# Replacements in an antibody Fv against a Chloroflexota nucleotidyltransferase domain

The target is a polymerase beta nucleotidyltransferase domain-containing protein from Chloroflexota: MPFRFILTPMNQQRHAQLKKALDQIFHVLITQYQPEKIILFGSMATGNVTEWSDLDLVIIKETSLPFLQRLKQIALLCLAPVSVNYFIYTPQEFEQMVAERHHFICNEVLAKGKVLYERQPAPAVA

The starting Fv is: VH: QVQLVQSGAEVKKPGASVKVSCKAFGYTFTRYFIHWVRQAPGQGLEWVGWIVPLVGYENYAQKFQGRVTMTRDTSISTAYMELSRLRSDDTAVYYCARTATSRAAFDIWGQGTMVTVSS VL: DIQMTQSPSSVSASVGDRVTIACRASESINNFLNWYQQRPGKAPQLLIYAASKLHSGVPSRFSGSGSGTDFTLTINSLQPEDFATYYCQQWYDLPLTFGGGTKLEIK

Computed backbone of the complex, before any changes:
Amino acid sequence: MPFRFILTPMNQQRHAQLKKALDQIFHVLITQYQPEKIILFGSMATGNVTEWSDLDLVIIKETSLPFLQRLKQIALLCLAPVSVNYFIYTPQEFEQMVAERHHFICNEVLAKGKVLYERQPAPAVA
Amino acid sequence: QVQLVQSGAEVKKPGASVKVSCKAFGYTFTRYFIHWVRQAPGQGLEWVGWIVPLVGYENYAQKFQGRVTMTRDTSISTAYMELSRLRSDDTAVYYCARTATSRAAFDIWGQGTMVTVSS
Amino acid sequence: DIQMTQSPSSVSASVGDRVTIACRASESINNFLNWYQQRPGKAPQLLIYAASKLHSGVPSRFSGSGSGTDFTLTINSLQPEDFATYYCQQWYDLPLTFGGGTKLEIK
């Protein structure tokens, strides 16, 4: 923890810019896309933000759309003044990549990422 | 019944801090977001920020950034808002309110906590 | 920030009247608009969400309409308990913002 707050003024400005963008994107996703899960990864998750850092997001969503159509949908839905790398998977696709120990998923997303949102199942029938 | 119950009124001097609690009853605390909204005497409503109780992710209105901290304790279904370096214009009733992610509307409000800042 | 402008700031009316309250957003917010009622000394209560949908338990004399930038709350056949302050609120963009309120008073 000691060094993630030692940023140059420019890196501090970038961190603030990315956080503002992240908060807006999160709001749009929750209210308009309604995914199953959102995971932040990359420099914003680790705290190693530089002036060139982007936002990196994994979004888990039930959908029948092909991957590139998911990207187009999200790009039109979420307008941001920063570069955002979106990775939109179905729950089944994500679970399969975890089971197969996919390098990107295990080492960058799960090991270094932070879950920002996870849909909880409906309350049990009581 | 579903309700949010807040801590009692506070009187503070400028420069102090206040921490308001908001305890949830009658629903699964981690399925909803908790927002904080304030209302100065005779004035309208102002959004302060929100927290996702399950994971602790928070967002604050820019006006409060650096002075507000929102936290929660899921084991007792309670959210907290702490506002530091209080000024006289922070005098207001502070409400907690929840939103369901599928509706994005404040469907349950706490009773409010009056915070008075005076020398 | 999206600014929400309510008009009028106050209105006097009699029981049985039809009252219309306007809310204007500084930019398009689609239908991401809610209406709240606040009685003196009480917390706000949700009336309408998504511009036109009645919250559970709200009497049918309340209705909401509009999309984009111009929205209206209508109260048909005003009742004594309807004398309160009404707020619109957008949730299209952060920060969440409220209108300045419309105080409905008995004439």

Numbering runs sequentially along each chain. Antibody residues are marked heavy or light, and all others belong to the target. Every structure and outcome here is a computational prediction, and none comes from an experiment.

The site joins a helical face, from Lys19 to Gln32, with a strand around Leu116 and Tyr117 and the loop that follows. Target Phe26 sits centrally, against heavy Phe33, Trp50, Val52 and Tyr57. Heavy Thr30 and Arg31 reach the loop, while light Phe32, Trp91 and Leu94 lie along the helix.

## Candidate 1: heavy V55S and G56D

In CDR-H2, heavy Val55 rests against Leu116, while heavy Gly56 has no lasting contact. Versus the starting design, this pair is predicted to bind worse, and its pose is uncertain. Lost hydrophobic packing or lost glycine flexibility could be responsible.

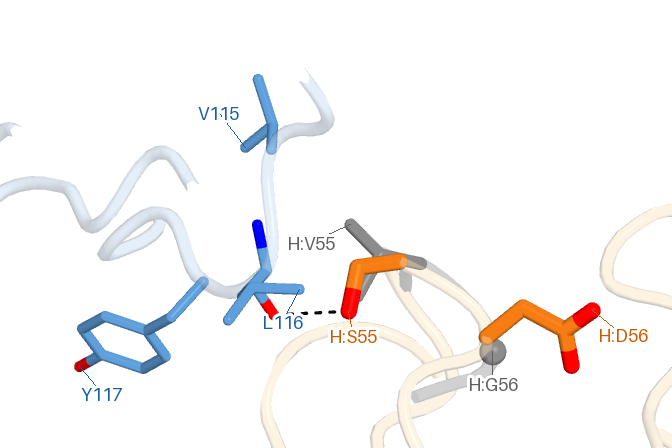
Heavy V55S and G56D, with old side chains in gray, new ones in orange, and target Val115, Leu116 and Tyr117 in blue. In every panel, a dashed line is a polar contact in that particular model; some don't hold up in repeat predictions, and the text doesn't count them.

## Candidate 2: heavy S102N and A104M

In CDR-H3, heavy Ser102 grazes Gln34, and heavy Ala104 has no regular partner on the target. Given these replacements, predicted binding drops sharply. No reliable complex emerges, though either larger side chain might crowd the loop.

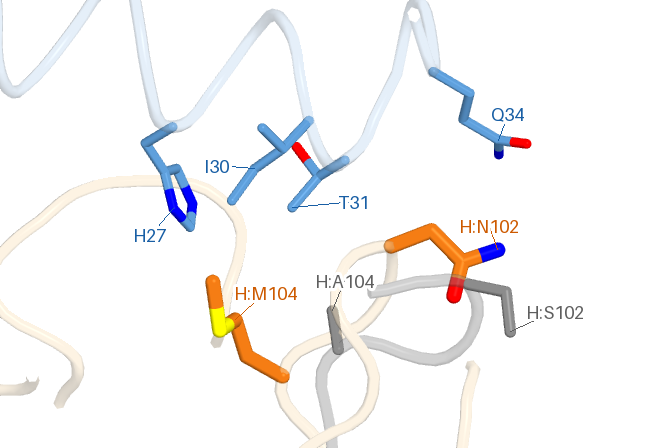
Heavy S102N and A104M with target His27, Ile30, Thr31 and Gln34.

## Candidate 3: heavy E58A

Heavy Glu58, in CDR-H2, hydrogen-bonds to Lys19 through its backbone. The variant is expected to bind far less tightly than the starting design and cannot be placed confidently. Alanine keeps the same backbone atoms, so that contact does not explain the loss.

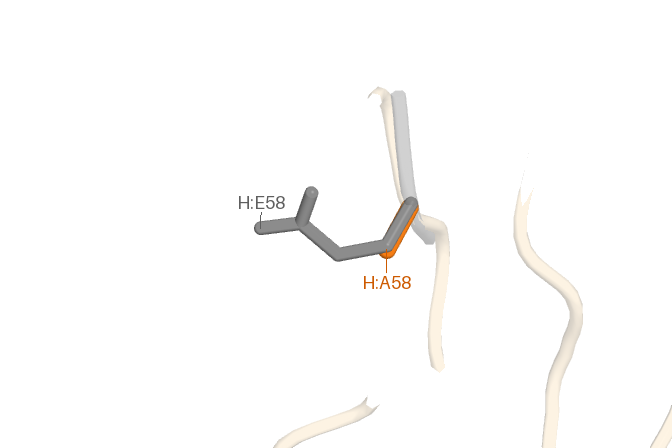
Heavy E58A, with no target residue near enough to draw.

## Candidate 4: heavy Y57M

Heavy Tyr57, also in CDR-H2, lies against Phe26 and Leu116 and hydrogen-bonds to Asp23. With methionine, modelled target engagement is greatly reduced, and the pose is unresolved. Methionine is hydrophobic, but probably cannot stand in for both a flat ring and a hydroxyl.

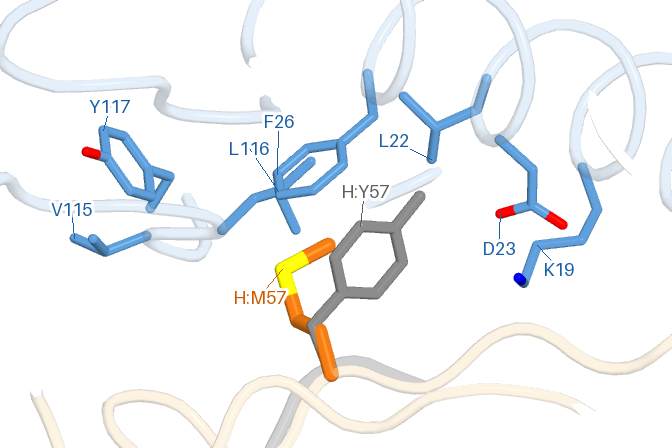
Heavy Y57M, laid onto the earlier pose, with target Asp23, Phe26 and Leu116.

## Candidate 5: heavy Y57P

Proline now replaces the same tyrosine between Asp23, Phe26 and Leu116. The prediction is a regression from the starting design, without a dependable pose. Proline likely gives up the tyrosine's contacts and may also constrain the backbone.

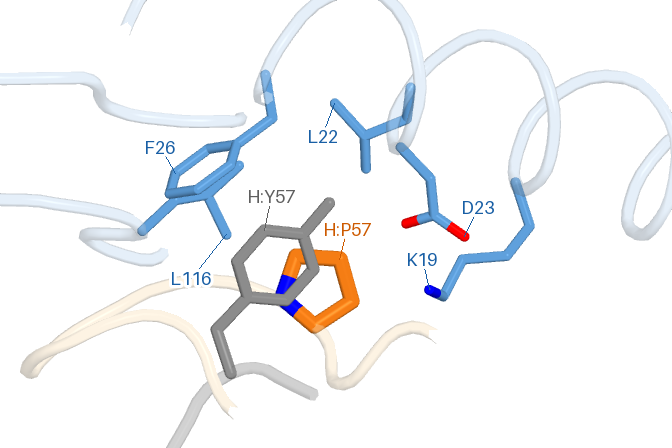
Heavy Y57P, laid onto the earlier pose, near target Leu22, Asp23 and Phe26.

## Candidate 6: heavy Y57T

Threonine keeps a hydroxyl at heavy position 57, where tyrosine bonds to Asp23. Versus the starting design, it is predicted to bind far worse, with no settled pose. Its hydroxyl presumably falls short, and all three replacements suggest that tyrosine's reach and ring matter.

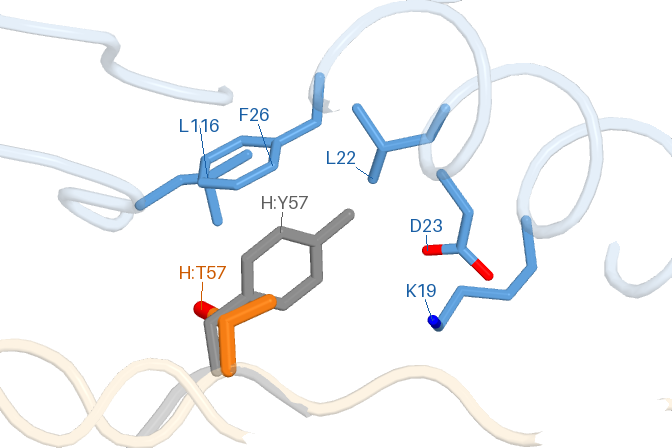
Heavy Y57T, laid onto the earlier pose, with target Asp23, Phe26 and Leu116.

## Candidate 7: light D93N

Light Asp93, in CDR-L3, brushes Gln24 and His27. Given asparagine, predicted binding rises, and this becomes the best design so far.

Light Asn93 keeps those glancing contacts and adds one with Val28. Across the interface, heavy Arg31 gains a hydrogen bond to the Pro121 backbone. A neutral amide may be easier than a carboxylate to shield partly from water beside this stretch of helix.

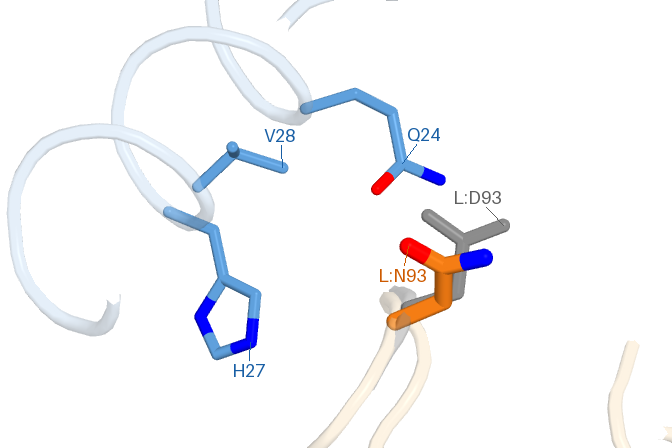
Light D93N with target Gln24, His27 and Val28.

## Candidate 8: heavy V55E

With light D93N carried forward, heavy Val55 sits against Val115 and Leu116. The glutamate variant is expected to bind far less tightly than the best design so far. Its placement is uncertain, but a charge is probably costly against this hydrophobic patch.

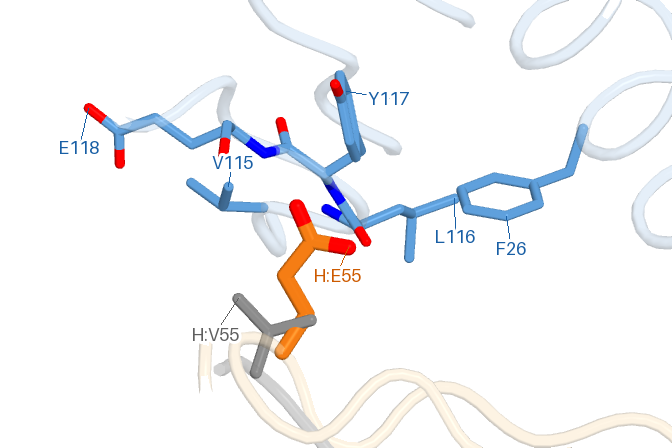
Heavy V55E, laid onto the earlier pose, near target Val115, Leu116 and Glu118.

## Candidate 9: heavy T30K and R31K

In CDR-H1, heavy Thr30 hydrogen-bonds to Gln120. Heavy Arg31 contacts Gln120 and Pro123 and bonds to the Pro121 backbone. With two lysines, modelled engagement is greatly reduced, and no clear pose remains. Lysine may fail to reproduce the hydrogen-bond geometry, although neither replacement is tested separately.

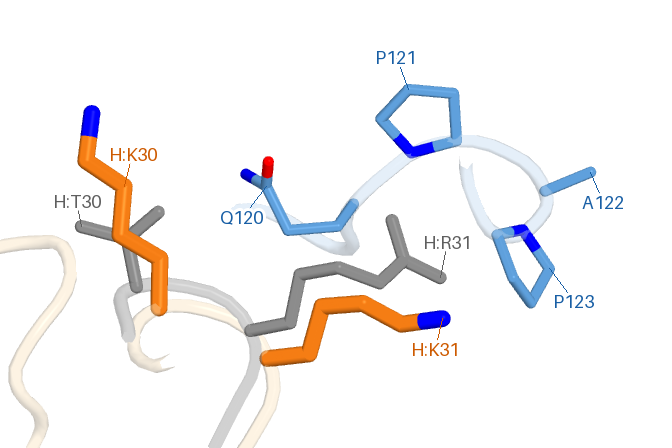
Heavy T30K and R31K with target Gln120, Pro121, Ala122 and Pro123.

## Candidate 10: heavy N59W and light L94Y

Heavy Asn59 and light Leu94 both meet Asp23, and the leucine also contacts Gln24 and His27. The pair is a large predicted regression from the best design so far. The complex is poorly defined, perhaps because two bulky rings overfill the space beside the helix.

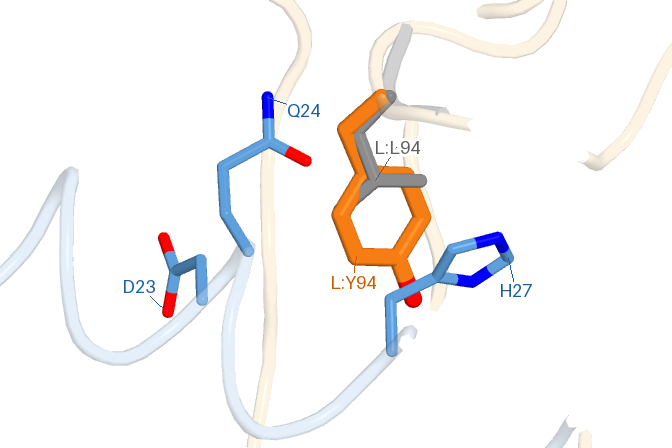
Light L94Y, laid onto the earlier pose, with target Asp23, Gln24 and His27.

## Candidate 11: heavy V55L and T101I

Heavy Val55 covers Val115 and Leu116, while heavy Thr101 leans on Tyr117 and hydrogen-bonds to it. Versus the best design so far, this candidate is predicted to bind far worse, with no trustworthy pose. Leucine may fit the strand poorly, or the threonine hydroxyl may be missed.

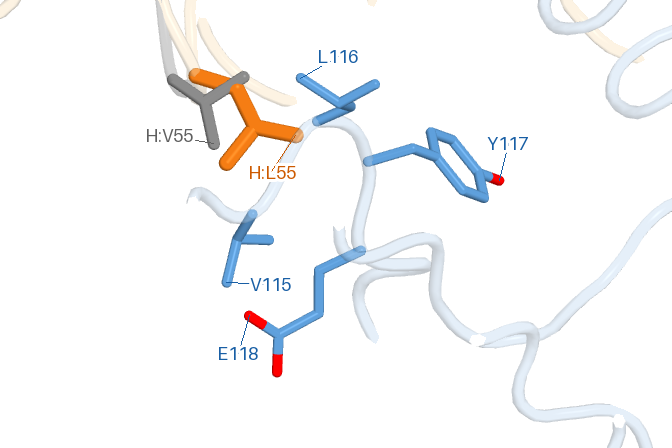
Heavy V55L, laid onto the earlier pose, with target Val115, Leu116 and Tyr117.

## Candidate 12: heavy W50R

Heavy Trp50, in CDR-H2, presses against Phe26, as does heavy Phe33. Given arginine, predicted binding drops steeply, and the pose is uncertain. In these surroundings, arginine apparently cannot make up for the lost aromatic packing.

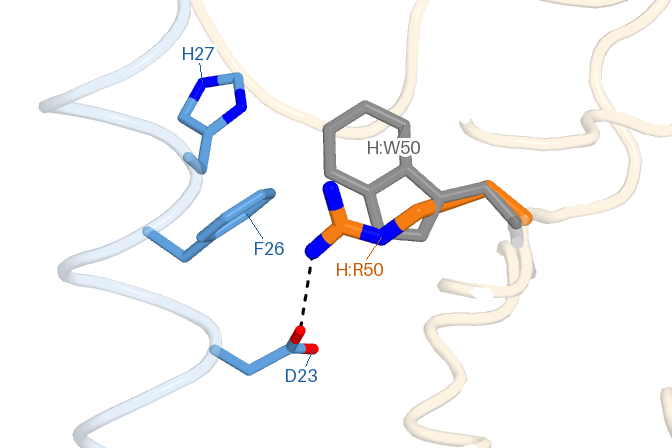
Heavy W50R with target Asp23, Phe26 and His27.

## Candidate 13: light Y92E

Light Tyr92, in CDR-L3, only skims His27 and Gln32. The variant is expected to bind far less tightly than the best design so far and has no reliable placement. Such faint contacts do not explain this, though the ring might support its own loop.

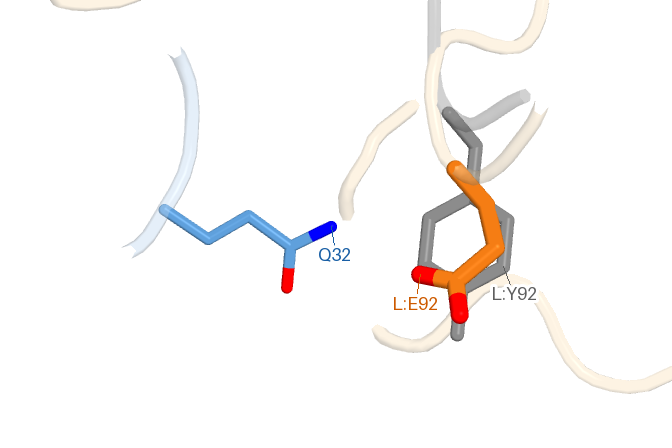
Light Y92E with target Gln32.

## Candidate 14: heavy F33I and S102K

Heavy Phe33, in CDR-H1, lies against Phe26, Ile30 and Tyr117, and heavy Ser102 now rests on Gln34. Modelled engagement improves, so both replacements join light D93N in the best design so far.

Heavy Ile33 keeps only Phe26, and heavy Lys102 just reaches Gln34. Heavy Trp50 and light Trp91 gain packing with His27, as light Phe32 does with Thr31. Meanwhile, heavy Tyr57 loses its packing with Leu22, and heavy Thr101 with Tyr117. The Fv may be settling closer around His27, but neither replacement can be credited alone.

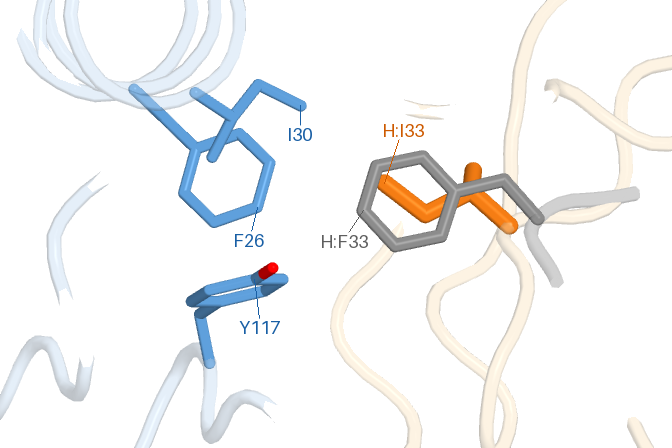
Heavy F33I with target Phe26, Ile30 and Tyr117.

## Candidate 15: light L96Q

Light Leu96, in CDR-L3, makes a marginal contact with His27. Glutamine gives a large predicted regression from the best design so far.

Light Gln96 still grazes His27, but light Trp91 loses its His27 packing and its hydrogen bond to Thr31, and light Phe32 also leaves Thr31. Heavy Thr101 and Lys102 gain packing with Ile30 and Gln34, respectively. The leucine probably helps position the light chain's aromatic residues against the helix.

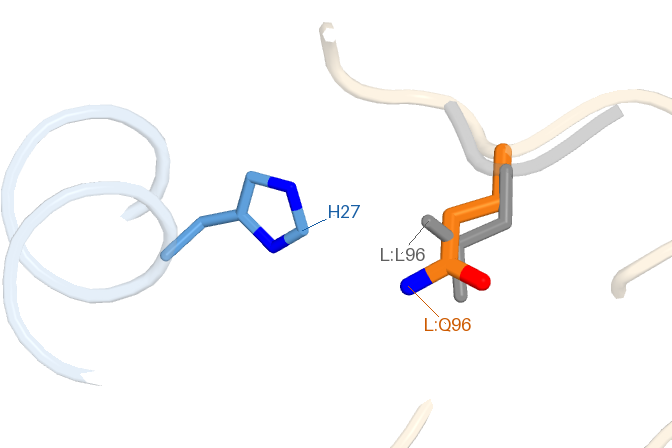
Light L96Q with target His27.

## Candidate 16: heavy W50R

With heavy Ile33 and Lys102 present, heavy Trp50 contacts both Phe26 and His27. Versus the best design so far, the arginine variant is predicted to bind better, and it is kept.

Heavy Arg50 retains both contacts and hydrogen-bonds to His27. Heavy Asn59 gains a hydrogen bond to Asp23, and heavy Tyr57 recovers Leu22. Against that, heavy Ile33 leaves Phe26, light Trp91 loses its bond to Thr31, and heavy Lys102 approaches the similarly charged Arg119.

The same replacement fares badly in candidate 12, so its effect depends on heavy F33I, S102K or both. Plausibly, the smaller isoleucine leaves room for arginine.

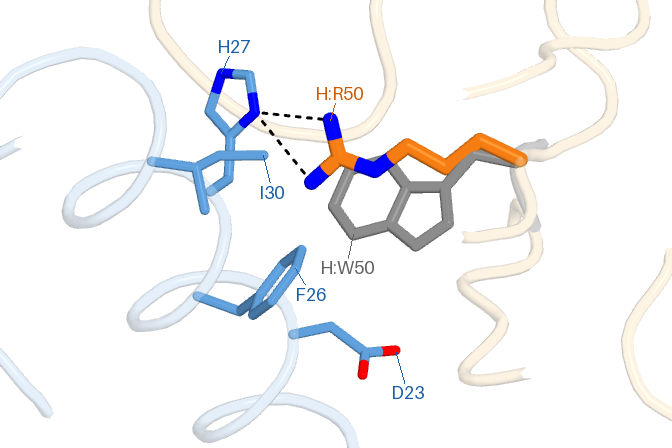
Heavy W50R with target Asp23, Phe26, His27 and Ile30.

## The design with heavy F33I, W50R and S102K and light D93N

Candidate 16 is the best overall and is predicted to bind far better than the start, with a confidently modelled interface.

Its sequence is: VH: QVQLVQSGAEVKKPGASVKVSCKAFGYTFTRYIIHWVRQAPGQGLEWVGRIVPLVGYENYAQKFQGRVTMTRDTSISTAYMELSRLRSDDTAVYYCARTATKRAAFDIWGQGTMVTVSS VL: DIQMTQSPSSVSASVGDRVTIACRASESINNFLNWYQQRPGKAPQLLIYAASKLHSGVPSRFSGSGSGTDFTLTINSLQPEDFATYYCQQWYNLPLTFGGGTKLEIK

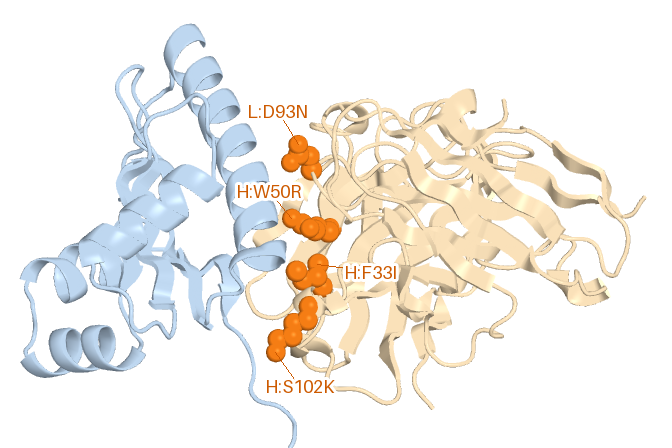
The whole final complex, with the target pale blue, the binder pale orange, and side chains that differ from the start as orange spheres.

## What this target wants

The predictions favor hydrophobic cover over Phe26, Val115 and Leu116, bordered by hydrogen bonds. Heavy Tyr57 spans helix and strand while bonding to Asp23, and heavy Val52 and Val55 supply compact nonpolar surfaces. Heavy Arg31 holds the target loop. Arginine at heavy position 50 adds a bond to His27, but is favored only in the design carrying heavy Ile33 and Lys102.

Along the helix, the models prefer aromatic or aliphatic side chains at light Phe32, Trp91 and Leu94, with neutral asparagine at light position 93. They disfavor removing the heavy Tyr57 ring or putting a negative charge at heavy position 55. They also favor keeping heavy Glu58, light Tyr92 and light Leu96, whose modest contacts understate the predicted cost of the replacements tried.